# A nanobody against Clunio marinus CLUMA_CG000664

The surface covered by the starting nanobody was largely helical, with an exposed tryptophan, several isoleucines and a few charged side chains. It belongs to CLUMA_CG000664, isoform A, from Clunio marinus, and the sequence used may be just one domain of that protein.

Target: MATPITPDDWKKIELIKIIEKYDVLYRRDKIKEIREKNEAWQMVLAEYRLIDEETDEESCRRLWRIIRGQFVASQPKVYTLAPYLKFLLVSIVPI

Starting nanobody: EVQLVESGGGVVQPGGSLRLSCVASRITFRRLAIAWYRQTPGNQRDWLATILILGTELYADSVKGRFTVSRDNAKNTVYLQMNSLRPEDTALYYCRDFKTNYWGQGTLVTVSS

Structure prediction before any mutation:
């Protein structure tokens, strides 16, 4: 059903693992200040530059939007990266 | 440019174990992100396992529970521990540096009675 993980997915998995640490970026059940979100993105960027030295915040945000979009659009089918995105299942209720 | 050398291949009986090493040289002060592949004659290289820069380990279904990837940053080495080996694991095993896409030369594993 789900396609195998490929090298194109490896950078996505690394970004996902970083973002999971910062729940302000994905939890919908509380009011979040723009400053808190911006600070979280700076922390994500700093860590993601270990993987992709030339990246910037806009690129990280875009990649996250792509990953989230693919996950949401794949339902009810199994998305290849779904095992790494289980923390979002609470955050996207109700869809 | 990074250089990768695989070692640890050999002949082993079914059910046996081997530990392969992938040693990197000409690498400066970073964690290795290494993918292991194997190849049999007439076939494509098959992905087996990867260890990512942040330490996440990924495994192909065909080797889950039998193979383990690990890393020793002080030695610039990534290992592939292969347990419960089967005749179908006979292949030439390669490591590949994810960041540069450079490949090693391969190490031969033969599993036979």
């Amino acid at each position: 059903m789900a396609t195998p993980i490929t090298p194109d997915d490896w950078k996505k998995i690394e970004l996902i693992k970083i973002i999971e640490k910062y729940d302000v970026l994905y939890r919908r059940d509380k009011i979040k200040e723009i400053r808190e979100k911006n600070e979280a993105w700076q922390m994500v960027l700093a860590e993601y530059r270990l993987i992709d030295e030339e990246t910037d915040e806009e690129s990280c945000r875009r990649l996250w939007r792509i990953i989230r979009g693919q996950f949401v659009a794949s339902q009810p089918k199994v998305y290849t990266l779904a095992p790494y995105l289980k923390f979002l299942l609470v955050s996207i209720v109700p869809i | 440019e990074v250089q990768l050398v695989e070692s640890g291949g050999g002949v082993v009986q079914p059910g046996g174990s081997l530990r392969l090493s992938c040693v990197a040289s000409r690498i400066t002060f970073r964690r290795l992100a290494i993918a292991w592949y194997r190849q049999t004659p007439g076939n494509q290289r098959d992905w087996l396992a990867t260890i990512l820069i942040l330490g996440t380990e990924l495994y192909a279904d065909s080797v889950k529970g039998r193979f383990t990837v690990s890393r020793d940053n002080a030695k610039n080495t990534v290992y592939l521990q292969m347990n419960s080996l089967r005749p179908e694991d006979t292949a030439l095993y390669y490591c590949r540096d994810f960041k540069t896409n450079y490949w090693g030369q391969g190490t031969l594993v033969t599993v036979s009675s």

All structures and binding effects described here were computed rather than measured. Numbering runs sequentially along each chain, without an antibody scheme.

Initially, the target's W10 was surrounded by the nanobody's A35, W47, T50, L52, L58 and F98. The backbone of CDR2 hydrogen-bonded to target E14, and K99 in CDR3 formed a salt bridge with target E53. Each variant was built on, and compared with, the best design so far, called the template. Replacements always refer to the nanobody.

## 1. L54S and F98Y

This pair was predicted to leave binding about the same, and the template stayed. In CDR2, L54 had packed against target E14, I18 and I51. Serine kept the backbone hydrogen bond to E14, added another through its hydroxyl and touched K17, perhaps offsetting the lost hydrophobic contacts. Y98 in CDR3 met target W10 and K11 as phenylalanine had, while the K99 salt bridge disappeared.

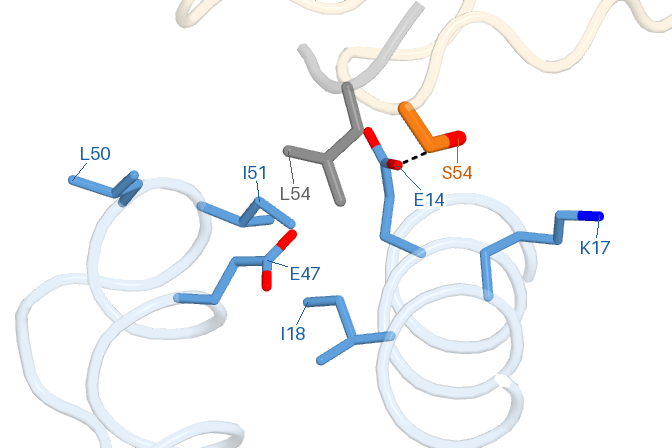
L54S near target E14, K17, I18 and I51, with the old side chain gray, the new one orange and target residues blue. These views use one predicted model apiece and draw its polar contacts as dashes; the text follows the consensus of the predictions, so the two can differ.

## 2. L52T and K99E

These replacements were predicted to impair binding and were dropped. L52 in CDR2 had lain against target W10, I13 and E14. Threonine offers less nonpolar surface, and glutamate at 99 could repel target E53. The variant had no reliable placement on the target, so both explanations remained inferences.

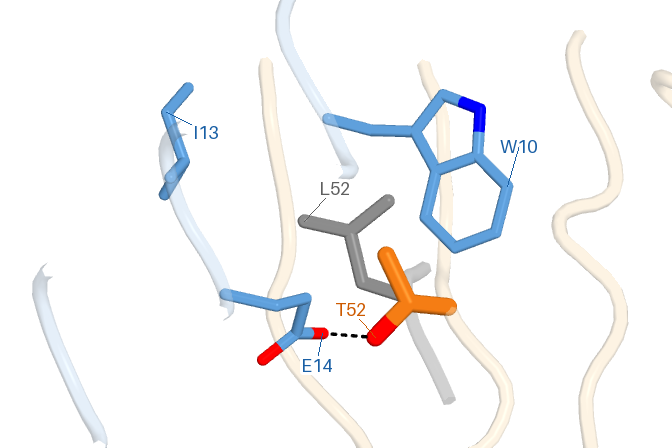
L52T beside target W10, I13 and E14.

## 3. L52N and L54R

The variant carrying L52N and L54R was predicted to bind far worse and was discarded. Its position on the target was uncertain. Exchanging two CDR2 leucines for polar or charged residues plausibly stripped away the hydrophobic cover over target W10, I13, I18 and I51.

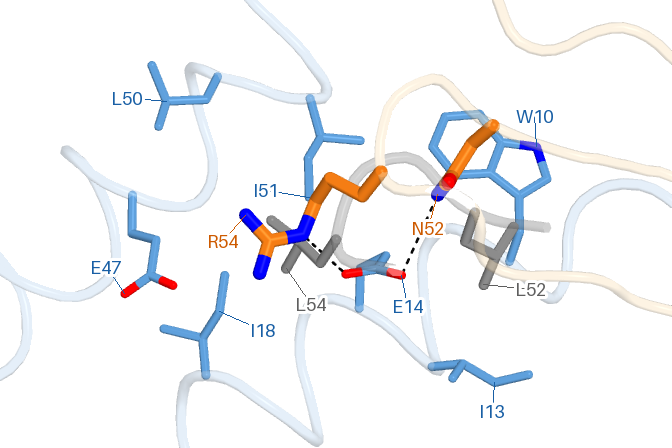
L52N and L54R with target W10, I13, E14, I18 and I51.

## 4. A35V and L58I

Together, A35V and L58I made little difference to predicted binding and were not kept. V35 in CDR1 still touched target W10. I58 in CDR2 retained W10 but lost leucine's contacts with I13 and Y84. Meanwhile, the nanobody's T56 packed against target I13 and F98 reached P7, so gains and losses may have balanced.

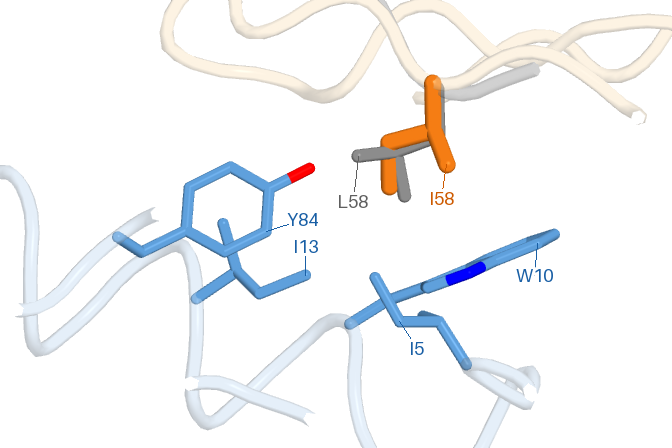
L58I among target I5, W10, I13 and Y84.

## 5. L54I

L54I was predicted to leave binding essentially unchanged, so leucine remained. Isoleucine preserved the backbone hydrogen bond to target E14 and the packing on E14 and I18, trading I51 for K17. The K99 salt bridge was again lost. The backbone at 54 seemed to matter more than the exact side chain.

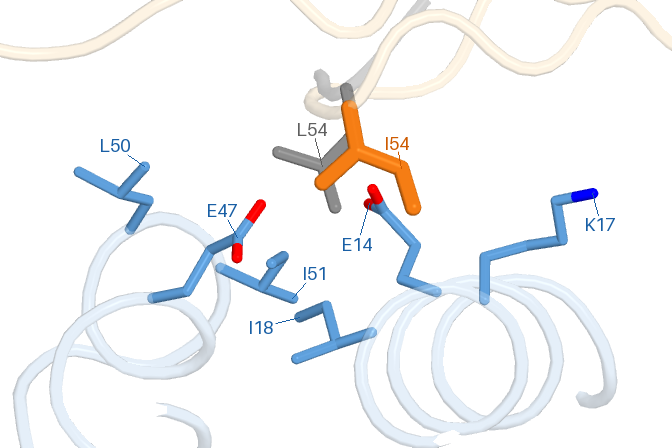
L54I near target E14, K17, I18 and I51.

## 6. L52I and T56V

These two CDR2 replacements were predicted to diminish binding and were set aside. No trustworthy complex emerged. Isoleucine is as hydrophobic as leucine, but its branch next to the backbone may have fitted poorly against target W10, I13 and E14. T56 had only grazed I13 and K17, although an effect of valine could not be excluded.

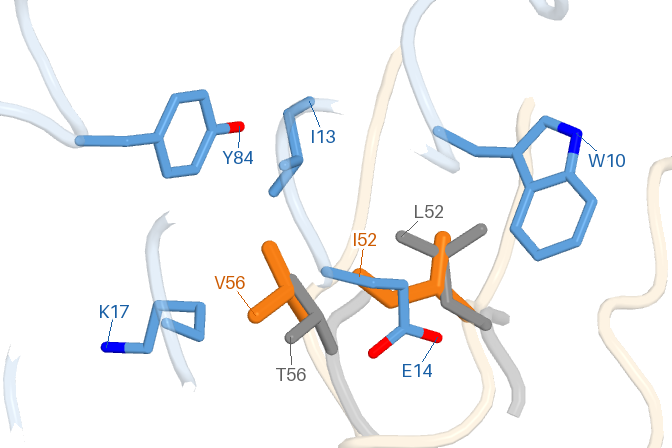
L52I and T56V with target W10, I13, E14 and K17.

## 7. L52S and L54N

With L52S and L54N, the nanobody was predicted to bind worse, and the template stood. The orientation of the complex was unresolved. Since position 54 had already accommodated a polar residue, the likelier cause was serine at 52, too small to cover target W10 and I13.

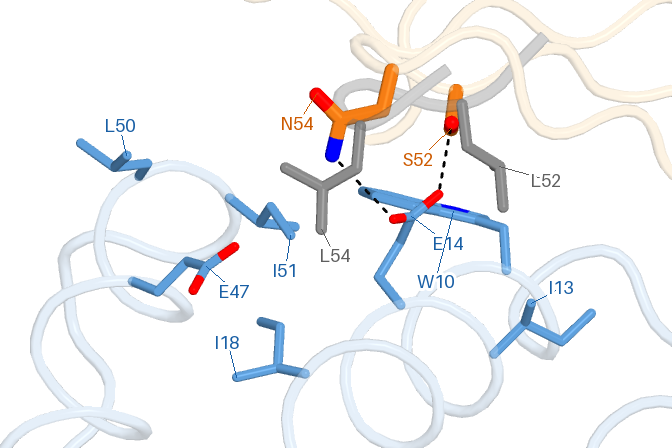
L52S and L54N beside target W10, I13, E14, I18 and I51.

## 8. L52R and K99M

This combination was predicted to impair binding severely and was dropped. Arginine put a long, charged side chain where leucine had met target W10 and I13, and methionine removed the charge that paired with E53. Without a dependable model of the complex, their effects could not be separated.

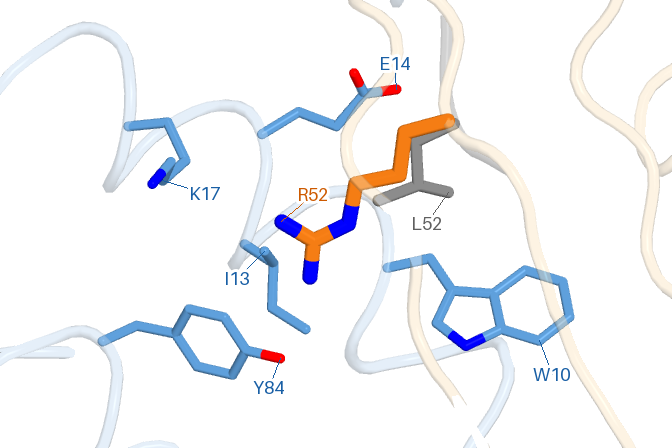
L52R near target W10, I13 and E14, with the variant laid onto the earlier design's pose.

## 9. L52R and L58V

Paired with L58V, L52R was predicted to bind much worse, and neither replacement was retained. Again the nanobody had no clear placement. Valine shortened a side chain that had reached target W10, I13 and Y84, but the replacement shared with the previous variant made arginine the stronger suspect.

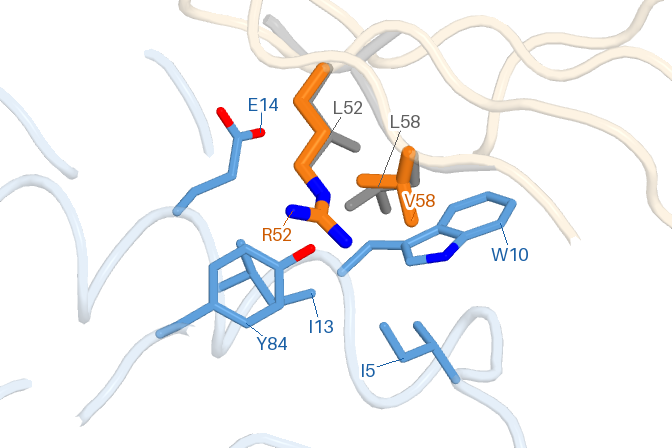
L52R and L58V with target I5, W10, I13, E14 and Y84, with the variant laid onto the earlier design's pose.

## 10. A33P and F98L

A33P with F98L was predicted to improve binding, and this variant became the template. In CDR1, A33 had made no consistent contact, whereas proline packed against target W10. L98 exchanged phenylalanine's K11 contact for P7, kept W10 and added a backbone hydrogen bond to it.

The tryptophan also changed neighbors, gaining the nanobody's I53 and K99 and losing A35, W47 and T50. The two replacements together appeared to give it a better seat among the CDR loops.

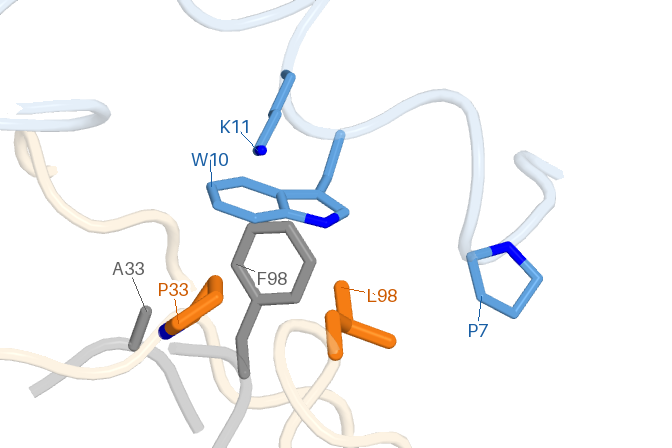
A33P and F98L around target P7, W10 and K11.

## 11. T28G

T28G had no appreciable effect on predicted binding and was not adopted. Neither threonine nor glycine at this CDR1 position made a lasting contact with the target, so there was little at the interface to gain or lose.

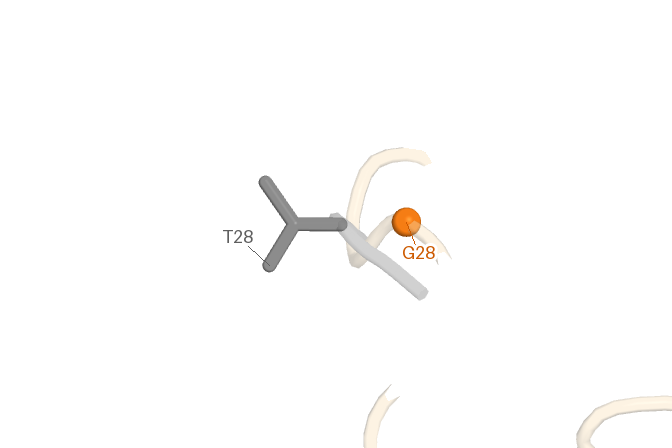
T28G, with no target residue close enough to be drawn.

## 12. L98F

Restoring phenylalanine with L98F was predicted to impair binding, so leucine stayed. The ring still packed on target P7 and W10, but the backbone hydrogen bond was gone and the nanobody shifted. W10 left I53 and K99 for T50 and L58. This single replacement showed that leucine mattered alongside P33, probably because its smaller size let the backbone approach the tryptophan.

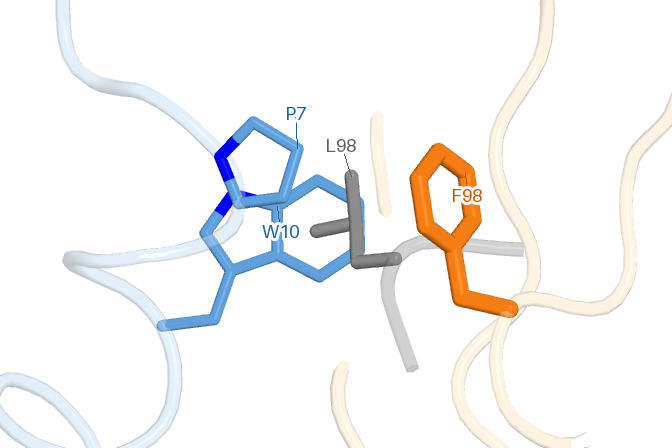
L98F beside target P7 and W10.

## 13. I53V and K99S

The I53V and K99S variant was predicted to bind about as well as the template, which was retained. V53 in CDR2 reproduced isoleucine's packing on target W10 and I51 and its backbone hydrogen bond to E14. S99 touched W10 as lysine had, suggesting that neither length nor positive charge was needed there.

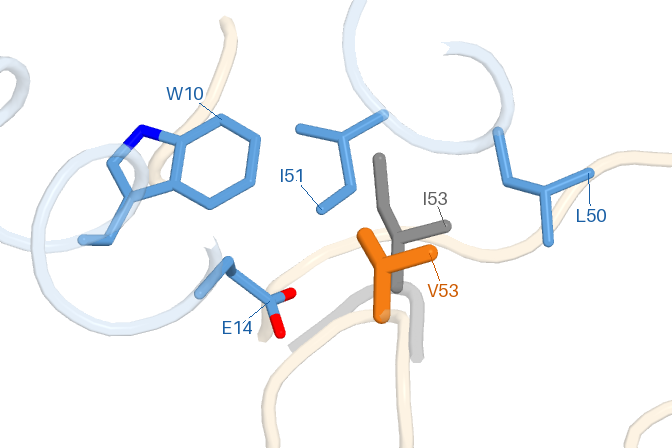
I53V with target W10, E14, L50 and I51.

## 14. L52A and T56D

L52A with T56D was predicted to diminish binding sharply and was discarded. No convincing bound arrangement was found. Alanine would leave a gap against target W10, I13 and E14. Aspartate might have paired with target K17, which T56 now packed against, but any such benefit was evidently insufficient.

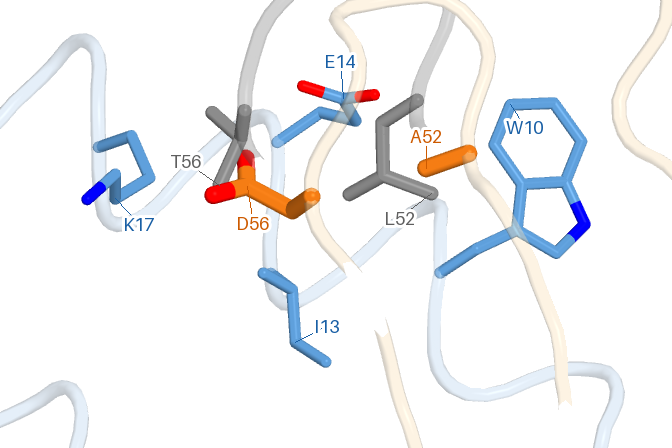
L52A and T56D near target W10, I13, E14 and K17.

## 15. P33S

P33S was predicted to bind worse, and proline was kept. Serine lost the contact with target W10, and the nanobody moved. W10 went from I53 and K99 to W47, T50 and L58, while L54 stopped packing on target E14. The resemblance to L98F suggested that P33 and L98 jointly held the tryptophan in place, with proline supplying a rigid, nonpolar wall.

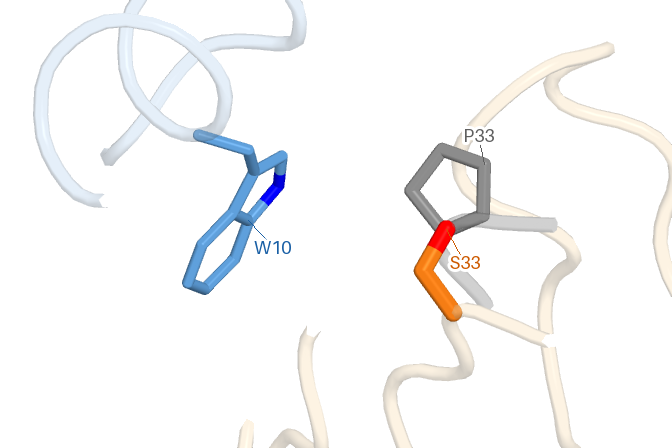
P33S beside target W10.

## 16. L58V

On its own, L58V was predicted to boost binding, making this the new template. By now L58 packed only on target Y84, and valine exchanged that contact for I5. The nanobody's T50 also met I5, and framework W47 reached target A2 and T3. The shorter side chain may have made room for the target's N-terminal segment. Its earlier showing beside L52R, on a different template, had therefore been a poor guide.

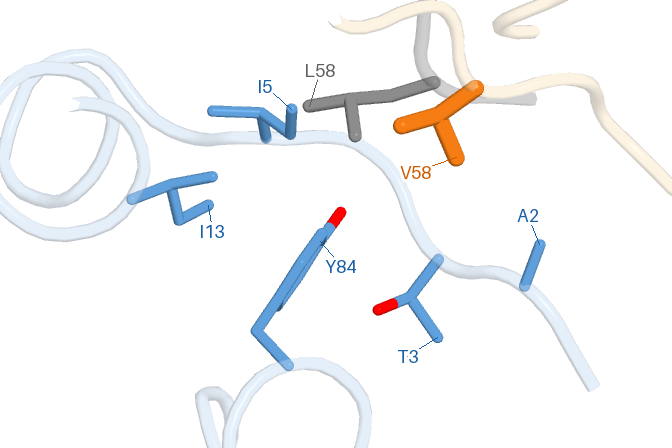
L58V among target A2, T3, I5, I13 and Y84.

## 17. T50D and N101D

The two aspartates were predicted to improve binding further and were carried forward. D50 in CDR2 kept threonine's packing on target I5 and added a hydrogen bond to its backbone. Carboxylates readily accept bonds from the exposed amides of such loops. In CDR3, D101 packed against target P7, which asparagine had only brushed. Either or both could have supplied the gain.

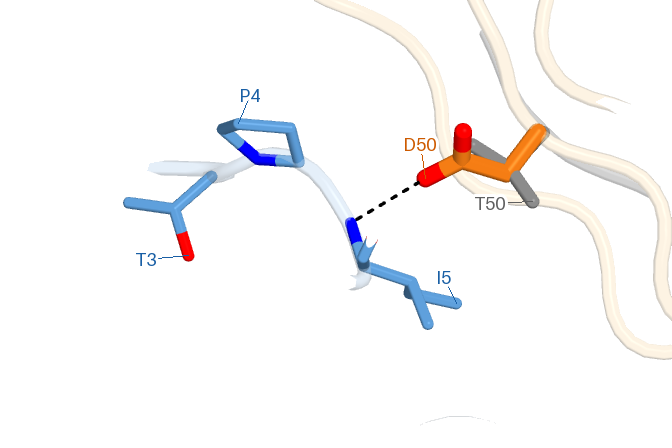
T50D next to target T3, P4 and I5.

## 18. P33Y and I53K

Combining P33Y and I53K was predicted to impair binding greatly, leaving the template in place. The complex could not be modelled reliably. Tyrosine may have crowded target W10 where proline had fitted, while lysine brought a charge into the nonpolar contact with W10 and I51.

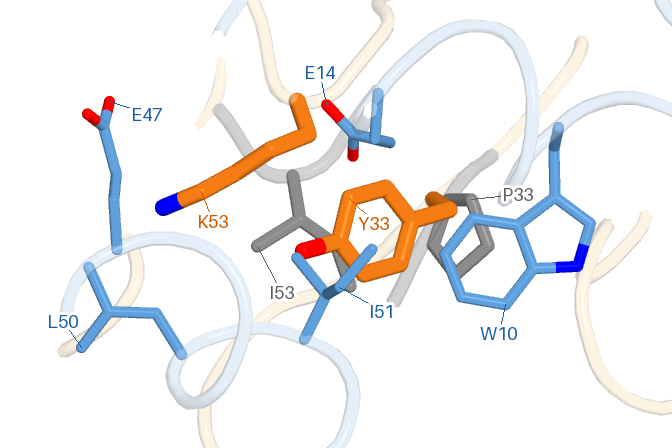
P33Y and I53K near target W10, E14 and I51, with the variant laid onto the earlier design's pose.

## 19. R96D and K99R

With these CDR3 replacements, the nanobody was predicted to bind far worse, and both were dropped. Its placement was again uncertain. R96 had packed on target P7, and aspartate both shortened it and reversed its charge close to the newly added aspartates. Arginine at 99 might also have crowded W10.

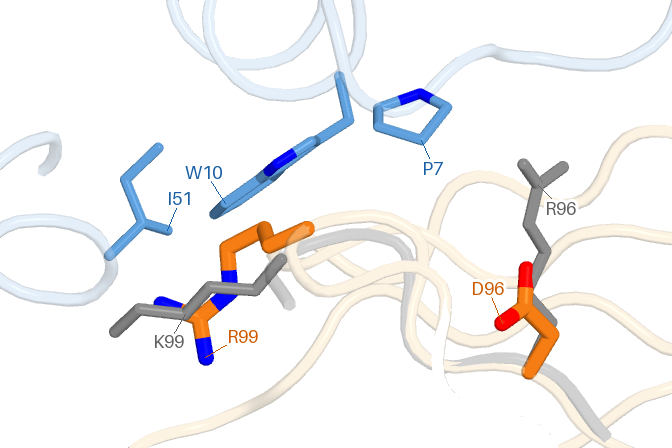
R96D and K99R with target P7, W10 and I51, with the variant laid onto the earlier design's pose.

## The resulting design

Variant 17 was the best overall, carrying A33P, T50D, L58V, F98L and N101D. It was predicted to bind far better than the starting nanobody, with a confidently modelled interface.

Final nanobody: EVQLVESGGGVVQPGGSLRLSCVASRITFRRLPIAWYRQTPGNQRDWLADILILGTEVYADSVKGRFTVSRDNAKNTVYLQMNSLRPEDTALYYCRDLKTDYWGQGTLVTVSS

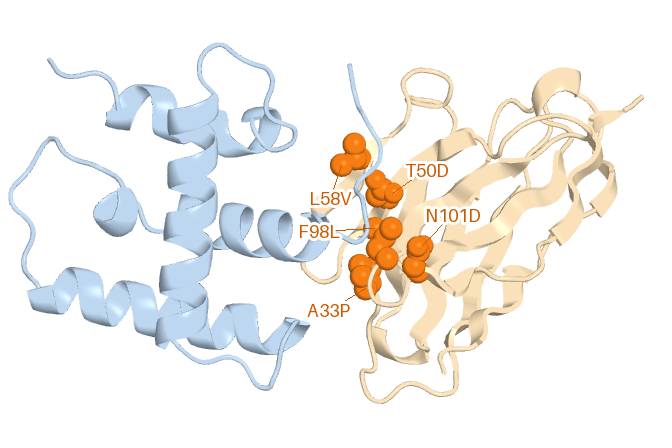
The whole final complex, with the target pale blue, the nanobody pale orange and side chains that differ from the start as orange spheres.

## What this target wants from a binder

The predictions favored a close, largely nonpolar seat for target W10. Proline at nanobody position 33 did better than serine, and leucine at 98 did better than phenylalanine, with its backbone hydrogen-bonded to the tryptophan.

Along the same helix, they favored keeping L52 against target I13 and E14. Every variant that replaced it lost ground, although each carried a second replacement. The backbone at 53 and 54 anchored E14, with isoleucine or valine suiting 53 and some freedom of side chain at 54.

The target's N-terminal segment supplied the rest of the grip. The favored arrangement had W47 against target A2, T3 and P4, a compact V58 and a hydrogen-bonding D50 at I5, and R96 and D101 against P7.

The predictions argued against replacing L52 and against aromatic bulk at 98. Less certainly, because they were tested only in pairs, they disfavored a large ring at 33, lysine at 53 and charge reversal at 96.